The target was a bacterial DUF952 domain-containing protein, possibly a single domain of a longer chain. The site centred on one of its strands, together with the surrounding loops and the N-terminus.

Target sequence: MLLDIYKILTIEQWEKAQETGQVKVPLDEKDGFIHLSTATQLAATLSFFFEDCETLILLELKQQEFKETLIFEAPSPKDTRNSPFPHLYAPLNIAQVSKVWEIERGAFLLPKEILLKAEHS

The starting binder was an antibody Fv: VH: EVQLVQSGAEVKKPGESLKISCKGSGYTFTKFPMGWVRQMPGKGLEWMGYIFPSNDVTRYSEKFKVQVTISADKSISTAYLQWSSLKASDTAMYYCARLEIPEFYSLVMDVWGQGTLVTVSS VL: DIVMTQTPLSLSVTPGQPASISCRSSQSFVNPFGVSFLHWYLQKPGQSPQLLIYEVSNRASGVPDRFSGSGSGTDFTLKISRVEAEDVGVYYCMQTFYIEYTFGQGTKVEIK

Modelled complex:
């Protein structure tokens, strides 16, 4: 099954990743894996975790490069996030990014391509 | 043939350190995570955690994350489970298992080691 | 944390007869793929566990077709259409849906 997966970053995080070659986010470092989202999960993720951000970066990742290290896992049943999310147990290099979008607060308009994938999932 | 061969049985006293091993063969060691499972005498199976040998990323079950250290040496295709200070309650059989990620990205233990019996008594 | 409850805990079966093992989770296992991350393992006497069924209904390599798995949501079942002597052992369900993976407590299958 082909799966399109996404990473949401602040502009500062994306700029740092371009300097270092790797995507690093404090929550990912704390949890020991890279937090990712499917297309259907993006709207909730943006609303729940990024409400205060003016502009964000959305990365699309090449699924086949993660086959050996990508696992879907839900947080504890005691958390409000009780849906499984893609977790990457490997470093995320910028070379693995296939598409990049800039998204603005107030009109969190996901790219049309992603909205179509989420509608047909 | 894919095989996981674990180190031999251990008899220890409380407070001693211990490191047990699991050597994989017949496959590319760094392409598969390695998990650990505990089975206390007469009891069921308990998940402990796993490691991705390619990058040493580890994940522990909350019950075990301060009790044990999971590590690997990919140059000799070997994973390890280690205690800095054993307790009598650590007496159990410990299995390693190779992990596979099927099409839907769940995690399954497709090959198991023979187990290492650890006995901790005063 | 998620609790996996197996019933029965012990089962004695006449050779050639069917057996059925239930595994119930305290939380539903539905993901974006519509596939539950529920697996079955068999530990034969004196042996290591072995993978039997993965992702509810897929037989692992070498597992006879007399083993089948089914279920969704919170209720999962392992069936053995005709129990053979080599099928004795303890059967465990396991969920890998939540980050804290858990096994069921096990079901011991014996031959009468």

All structures and outcomes here were computed rather than measured, so treat them as likely but unverified. H: and L: mark the binder's heavy and light chains, and unprefixed residues belong to the target. Numbering is sequential along each chain, with no antibody scheme applied.

In the starting model, H:Y105 formed a backbone hydrogen bond with F72 in the target's L70–E73 strand, while L:F97 and L:I99 did the same with A74 just beyond it. H:F52, H:I101 and H:L107 gathered around I71, and H:Y50 and L:Y101 hydrogen-bonded to E73. CDR-H2 also covered Y89, and CDR-L1 lay against F72 and P84.

## Trial 1: H:F104D, H:Y105S, L:F33L and L:Y101F

As far as predicted binding went, combining H:F104D, H:Y105S, L:F33L and L:Y101F was highly detrimental. In CDR-H3, H:F104 had rested on M1, while H:Y105 had lain against Q63, K67, L70 and F72 and hydrogen-bonded to Q63. L:F33 in CDR-L1 had covered M1, L3 and F72, and L:Y101 in CDR-L3 had bonded to E73.

The variant could not be placed reliably on the target. Stripping aromatic rings from a largely hydrophobic patch and removing a bonding hydroxyl were both plausible costs, but no single substitution could be blamed. The starting design remained the running best.

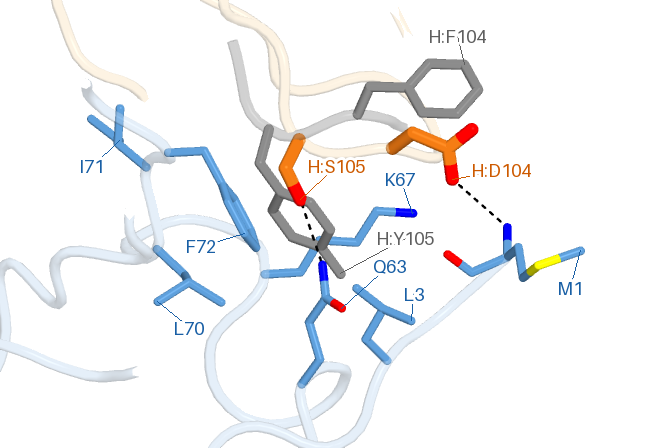
H:Y105S and H:F104D are shown near M1, L3, Q63, K67, L70 and F72, with old side chains in gray, new ones in orange and target residues in blue. Here and below, any dashes link polar atoms that lie close in one sampled model; the description keeps to bonds found in a majority of the models.

## Trial 2: H:N55V

With H:N55V, the binder was expected to bind about as strongly as before. This CDR-H2 asparagine had hydrogen-bonded to the backbone of Y89. Valine, whose side chain cannot make that bond, leaned on A90 instead, and elsewhere L:I99 lost touch with the target's F33. The new nonpolar contact may have roughly offset the losses. The substitution was not kept.

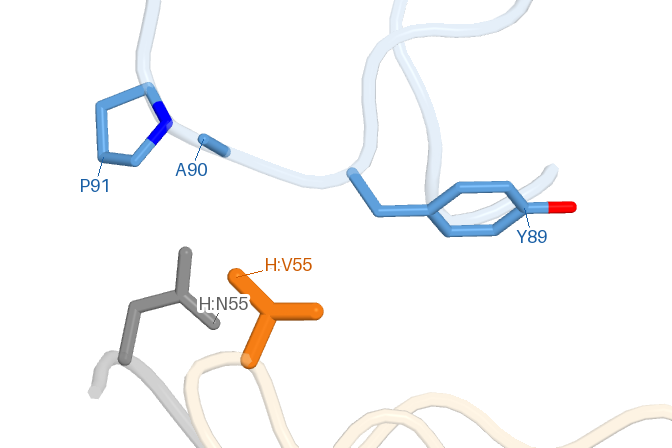
H:N55V is shown beside target residues Y89, A90 and P91.

## Trial 3: L:Y98V

Basically, L:Y98V pushed predicted binding sharply downward. The tyrosine, in CDR-L3, had stretched along A74, S76 and P77 in the loop following the strand. With valine there was no dependable pose from which to read new contacts. A short, branched side chain may have fitted this loop poorly with the neighbouring binder residues as they stood. The tyrosine stayed.

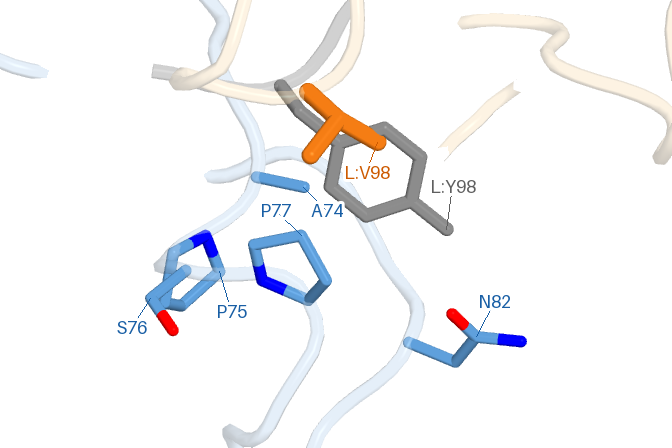
L:Y98V is shown with target residues A74 to P77 and N82.

## Trial 4: L:Y98L

Next came L:Y98L, which worsened modelled binding greatly. Leucine reaches farther than valine, but the complex was again too uncertain to show whether it took over the tyrosine's contacts with A74, S76 and P77. Hydrophobic bulk alone was apparently no replacement in this version of CDR-L3, and the running best was unchanged.

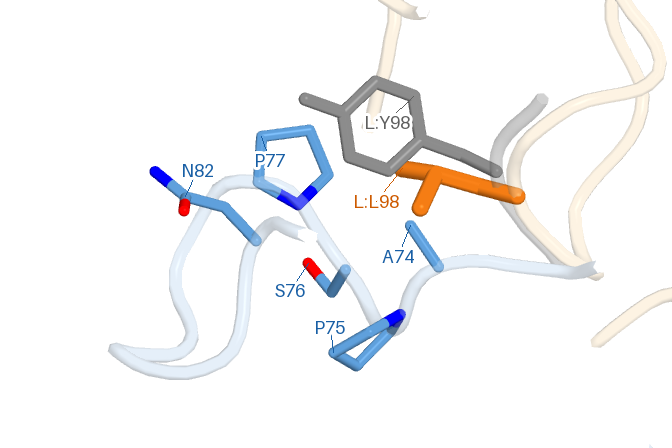
L:Y98L, overlaid on the earlier design's pose, is shown with target residues A74 to P77 and N82.

## Trial 5: L:Y98R

Versus the running best, L:Y98R was predicted to bind far worse. Arginine put a long, flexible, charged side chain where the ring had met the uncharged A74, S76 and P77, and no convincing bound arrangement emerged. Since valine and leucine had also fared badly, charge was unlikely to be the whole explanation. The starting design was retained.

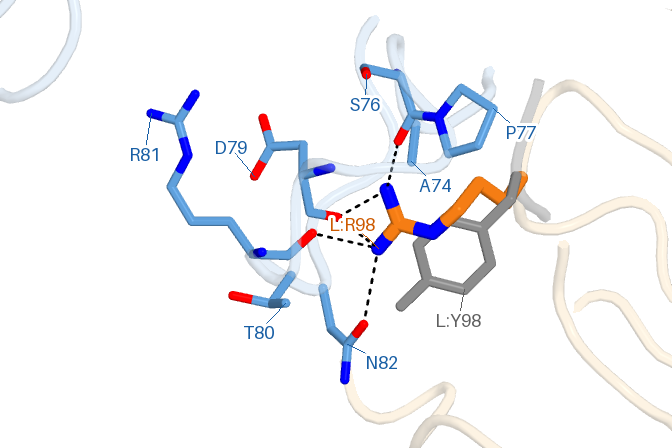
L:Y98R is shown near target residues A74, S76, P77 and D79 to N82.

## Trial 6: L:N31H

What L:N31H did to computed binding, relative to the running best, was improve it. The CDR-L1 asparagine had sat against P84, whereas the histidine had no consistent partner on the target. H:Y50 also lost its hydrogen bond to E73, and H:Y105 its packing against Q63.

These losses did not explain the gain. An effect on the shape of CDR-L1 was possible, though only a guess. L:N31H was carried forward in the new running best.

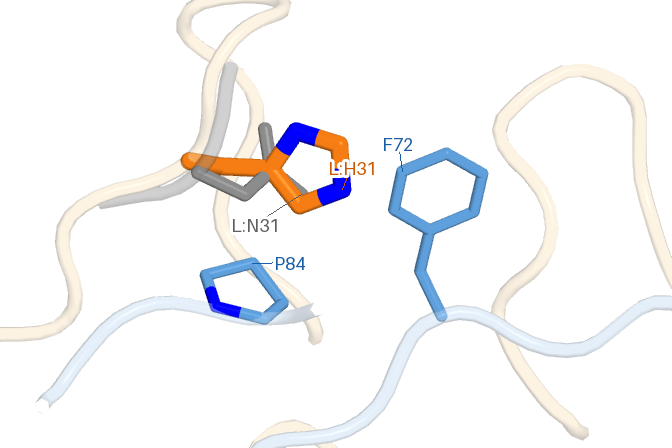
L:N31H is shown with target residues F72 and P84.

## Trial 7: L:F97L

For predicted binding, L:F97L was detrimental. Like the phenylalanine, leucine at this CDR-L3 position made a backbone hydrogen bond with A74 and touched P84. Elsewhere, H:R59 gained a salt bridge with E73, H:Y105 reached I71, and L:I99 gained packing against A74 while losing the target's F33.

The contacts gave no clear reason for the decline, and a new salt bridge evidently did not guarantee a better design. The substitution was dropped.

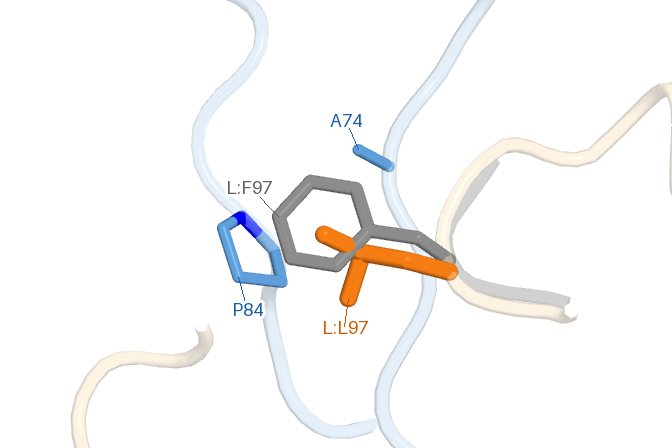
L:F97L is shown beside target residues A74 and P84.

## Trial 8: H:L107I

Once edited by H:L107I, the binder was expected to hold the target about as well as the running best did. Both isomers nestled against I71 from CDR-H3, suggesting that this hydrophobic contact tolerated either branching pattern. New hydrogen bonds ran from H:E103 and H:Y105 to the backbone of M1, and from L:Q27 to that of P77, without any evident advantage. Leucine was retained.

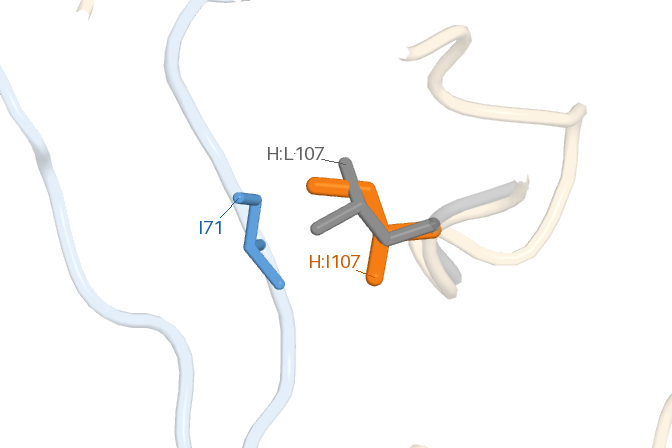
H:L107I is shown next to target residue I71.

## Trial 9: H:I101R

In short, H:I101R moved modelled binding downward. In the running best, this CDR-H3 isoleucine lay against E68 and I71. Arginine instead rested on K67 and L70 and hydrogen-bonded to their backbones.

The surroundings shifted too. H:F104 picked up L2, L:F33 reached T38 and L:Y98 met N82, but H:E103 lost its packing against M1, and H:Y105 gave up its Q63 hydrogen bond and L70 contact. The new polar bonds perhaps failed to repay the lost packing around I71. Isoleucine stayed.

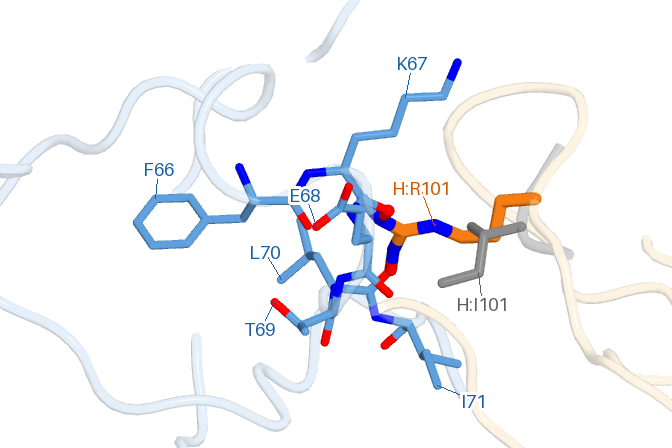
H:I101R is shown along target residues F66 to I71.

## Trial 10: H:I101V

Then there was H:I101V, which greatly worsened predicted binding. Valine, just one carbon smaller, still touched E68 but no longer reached I71. H:Y50 regained its hydrogen bond to E73, which did not rescue the design.

Valine and arginine had both given up I71, which suggested that isoleucine's nonpolar reach to that residue mattered. Why the more conservative change cost more was not clear. The running best was unchanged.

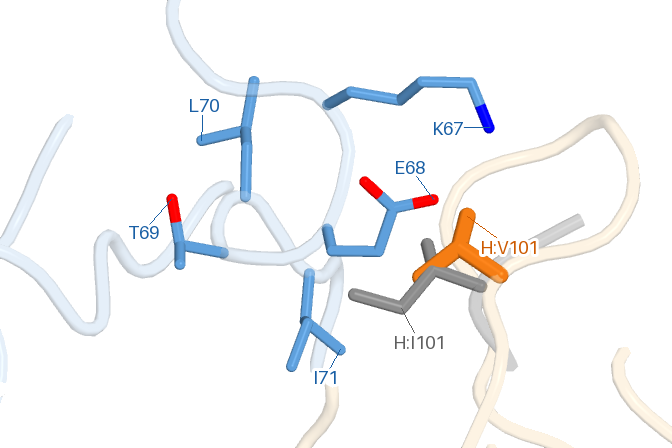
H:I101V is shown along target residues K67 to I71.

## Trial 11: H:V57I

Against the running best, H:V57I was computed to bind better. The CDR-H2 valine had touched Y89, and isoleucine kept that contact while extending to A90. Nearby, H:R59 moved its packing from the target's F33 to Y89, and H:E103 gained a backbone hydrogen bond with M1.

The extra carbon probably helped by covering more of the nonpolar surface at Y89 and A90 while preserving valine's branched shape. H:V57I joined L:N31H in the running best.

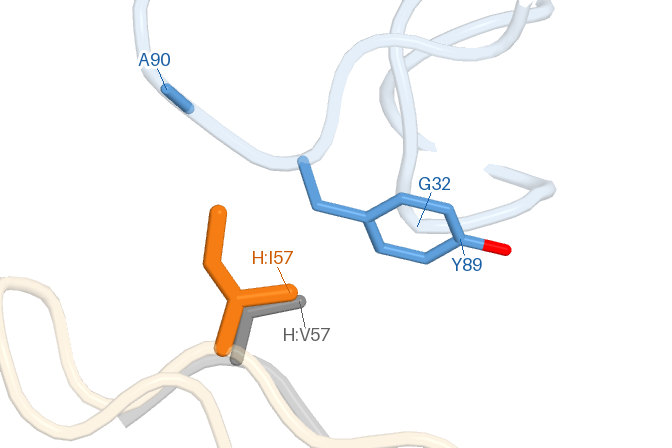
H:V57I is shown with target residues G32, Y89 and A90.

## Trial 12: L:F29M, L:F37R, L:F97R and L:Y98D

What L:F29M, L:F37R, L:F97R and L:Y98D together did to predicted binding was reduce it severely. In CDR-L1, L:F29 had touched A74 and N82, and L:F37 had met F72. In CDR-L3, L:F97 had made its backbone bond with A74, and L:Y98 had run along A74 to P77.

The model gave no trustworthy placement for this variant. Exchanging aromatic rings for charges beside a mostly nonpolar surface was a likely problem, because burying a charge without a partner is costly. The individual effects could not be separated, and none of the substitutions was kept.

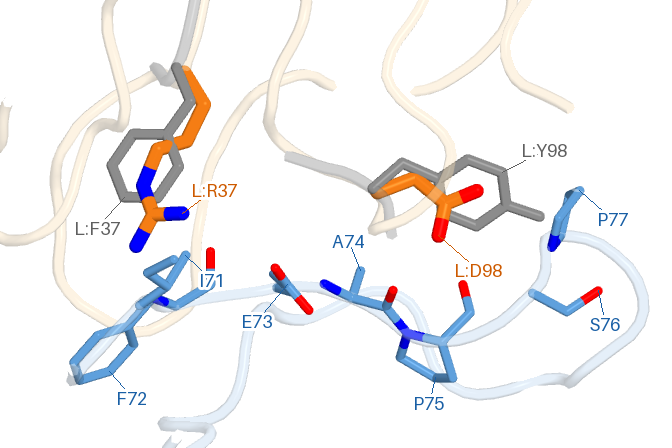
L:F37R and L:Y98D, overlaid on the earlier design's pose, are shown with target residues I71 to P77.

## Trial 13: H:Y50K, H:P102S, L:F97M and L:Y98S

As far as modelled binding went, combining H:Y50K, H:P102S, L:F97M and L:Y98S was beneficial. In CDR-H2, lysine kept the tyrosine's hydrogen bond and packing with Y89 and replaced its hydrogen bond to E73 with a salt bridge. Neither proline nor serine at H:102, in CDR-H3, engaged the target consistently. In CDR-L3, methionine preserved the backbone bond with A74, while serine only grazed E73, A74, S76 and P77 where tyrosine had lain along the loop.

Elsewhere, H:Y105 gained contact with I71, L:F29 with S83 and L:E100 with P77, while H:R59 left Y89 and H:E103 let go of M1. Pairing lysine with the acidic E73 was an appealing explanation, but no variant isolated it. L:Y98 proved replaceable here, whether because serine fitted differently from the earlier replacements or because the accompanying changes compensated. All four substitutions were carried forward.

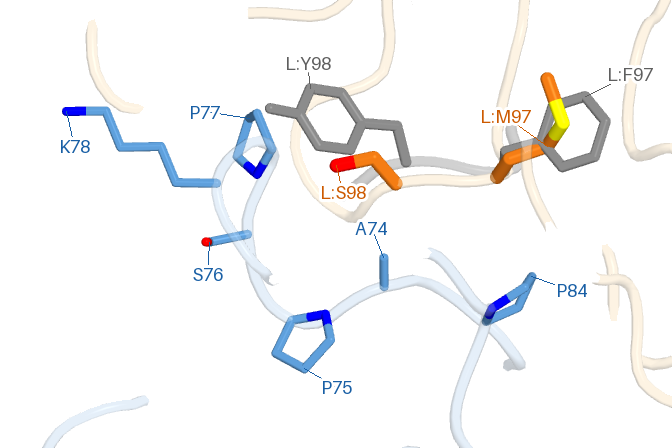
L:Y98S and L:F97M are shown with target residues A74 to K78 and P84.

## Trial 14: L:V30L

With L:V30L added, the binder was predicted to bind about as strongly as the running best. Both residues at this CDR-L1 position hydrogen-bonded to N82 and S83 through their own backbone, which probably explained why a larger side chain mattered so little. Valine was kept.

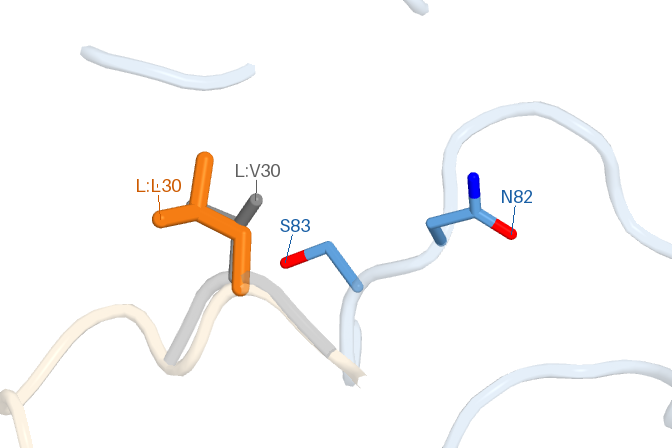
L:V30L is shown beside target residues N82 and S83.

## The overall best and what the predictions favored

The overall best came from trial 13 and carried H:Y50K, H:V57I, H:P102S, L:N31H, L:F97M and L:Y98S. It was predicted to bind far better than the starting design, with a confidently modelled interface.

Final sequence: VH: EVQLVQSGAEVKKPGESLKISCKGSGYTFTKFPMGWVRQMPGKGLEWMGKIFPSNDITRYSEKFKVQVTISADKSISTAYLQWSSLKASDTAMYYCARLEISEFYSLVMDVWGQGTLVTVSS VL: DIVMTQTPLSLSVTPGQPASISCRSSQSFVHPFGVSFLHWYLQKPGQSPQLLIYEVSNRASGVPDRFSGSGSGTDFTLKISRVEAEDVGVYYCMQTMSIEYTFGQGTKVEIK

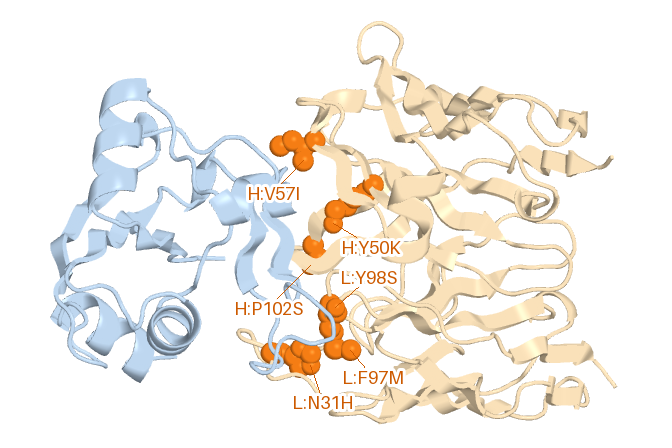
The whole final complex is shown with the target in pale blue, the binder in pale orange and side chains that differ from the start as orange spheres.

The predictions favored a binder that bonded to the target's backbone and covered the neighbouring hydrophobic side chains. H:Y105 paired with F72, L:M97 and L:I99 with A74, and L:V30 with N82. Around I71, alongside H:F52, isoleucine was preferred at H:101, while either leucine or isoleucine served at H:107. The aromatics H:F104, H:Y105, L:F33 and L:F37 covered the patch formed by M1, L3 and F72, although they were only tested in groups.

At Y89 and A90, the model preferred isoleucine to valine at H:57. The best design met E73 with a positive charge at H:50 and a hydroxyl at L:101, neither tested alone, and histidine was favored at L:31 for no visible reason. The predictions argued against shortening or charging H:101, trading several interface aromatics for small or charged residues at once, or making lone changes to leucine at L:97 or to valine, leucine or arginine at L:98. Methionine and serine at those last two positions were supported only together with H:Y50K and H:P102S.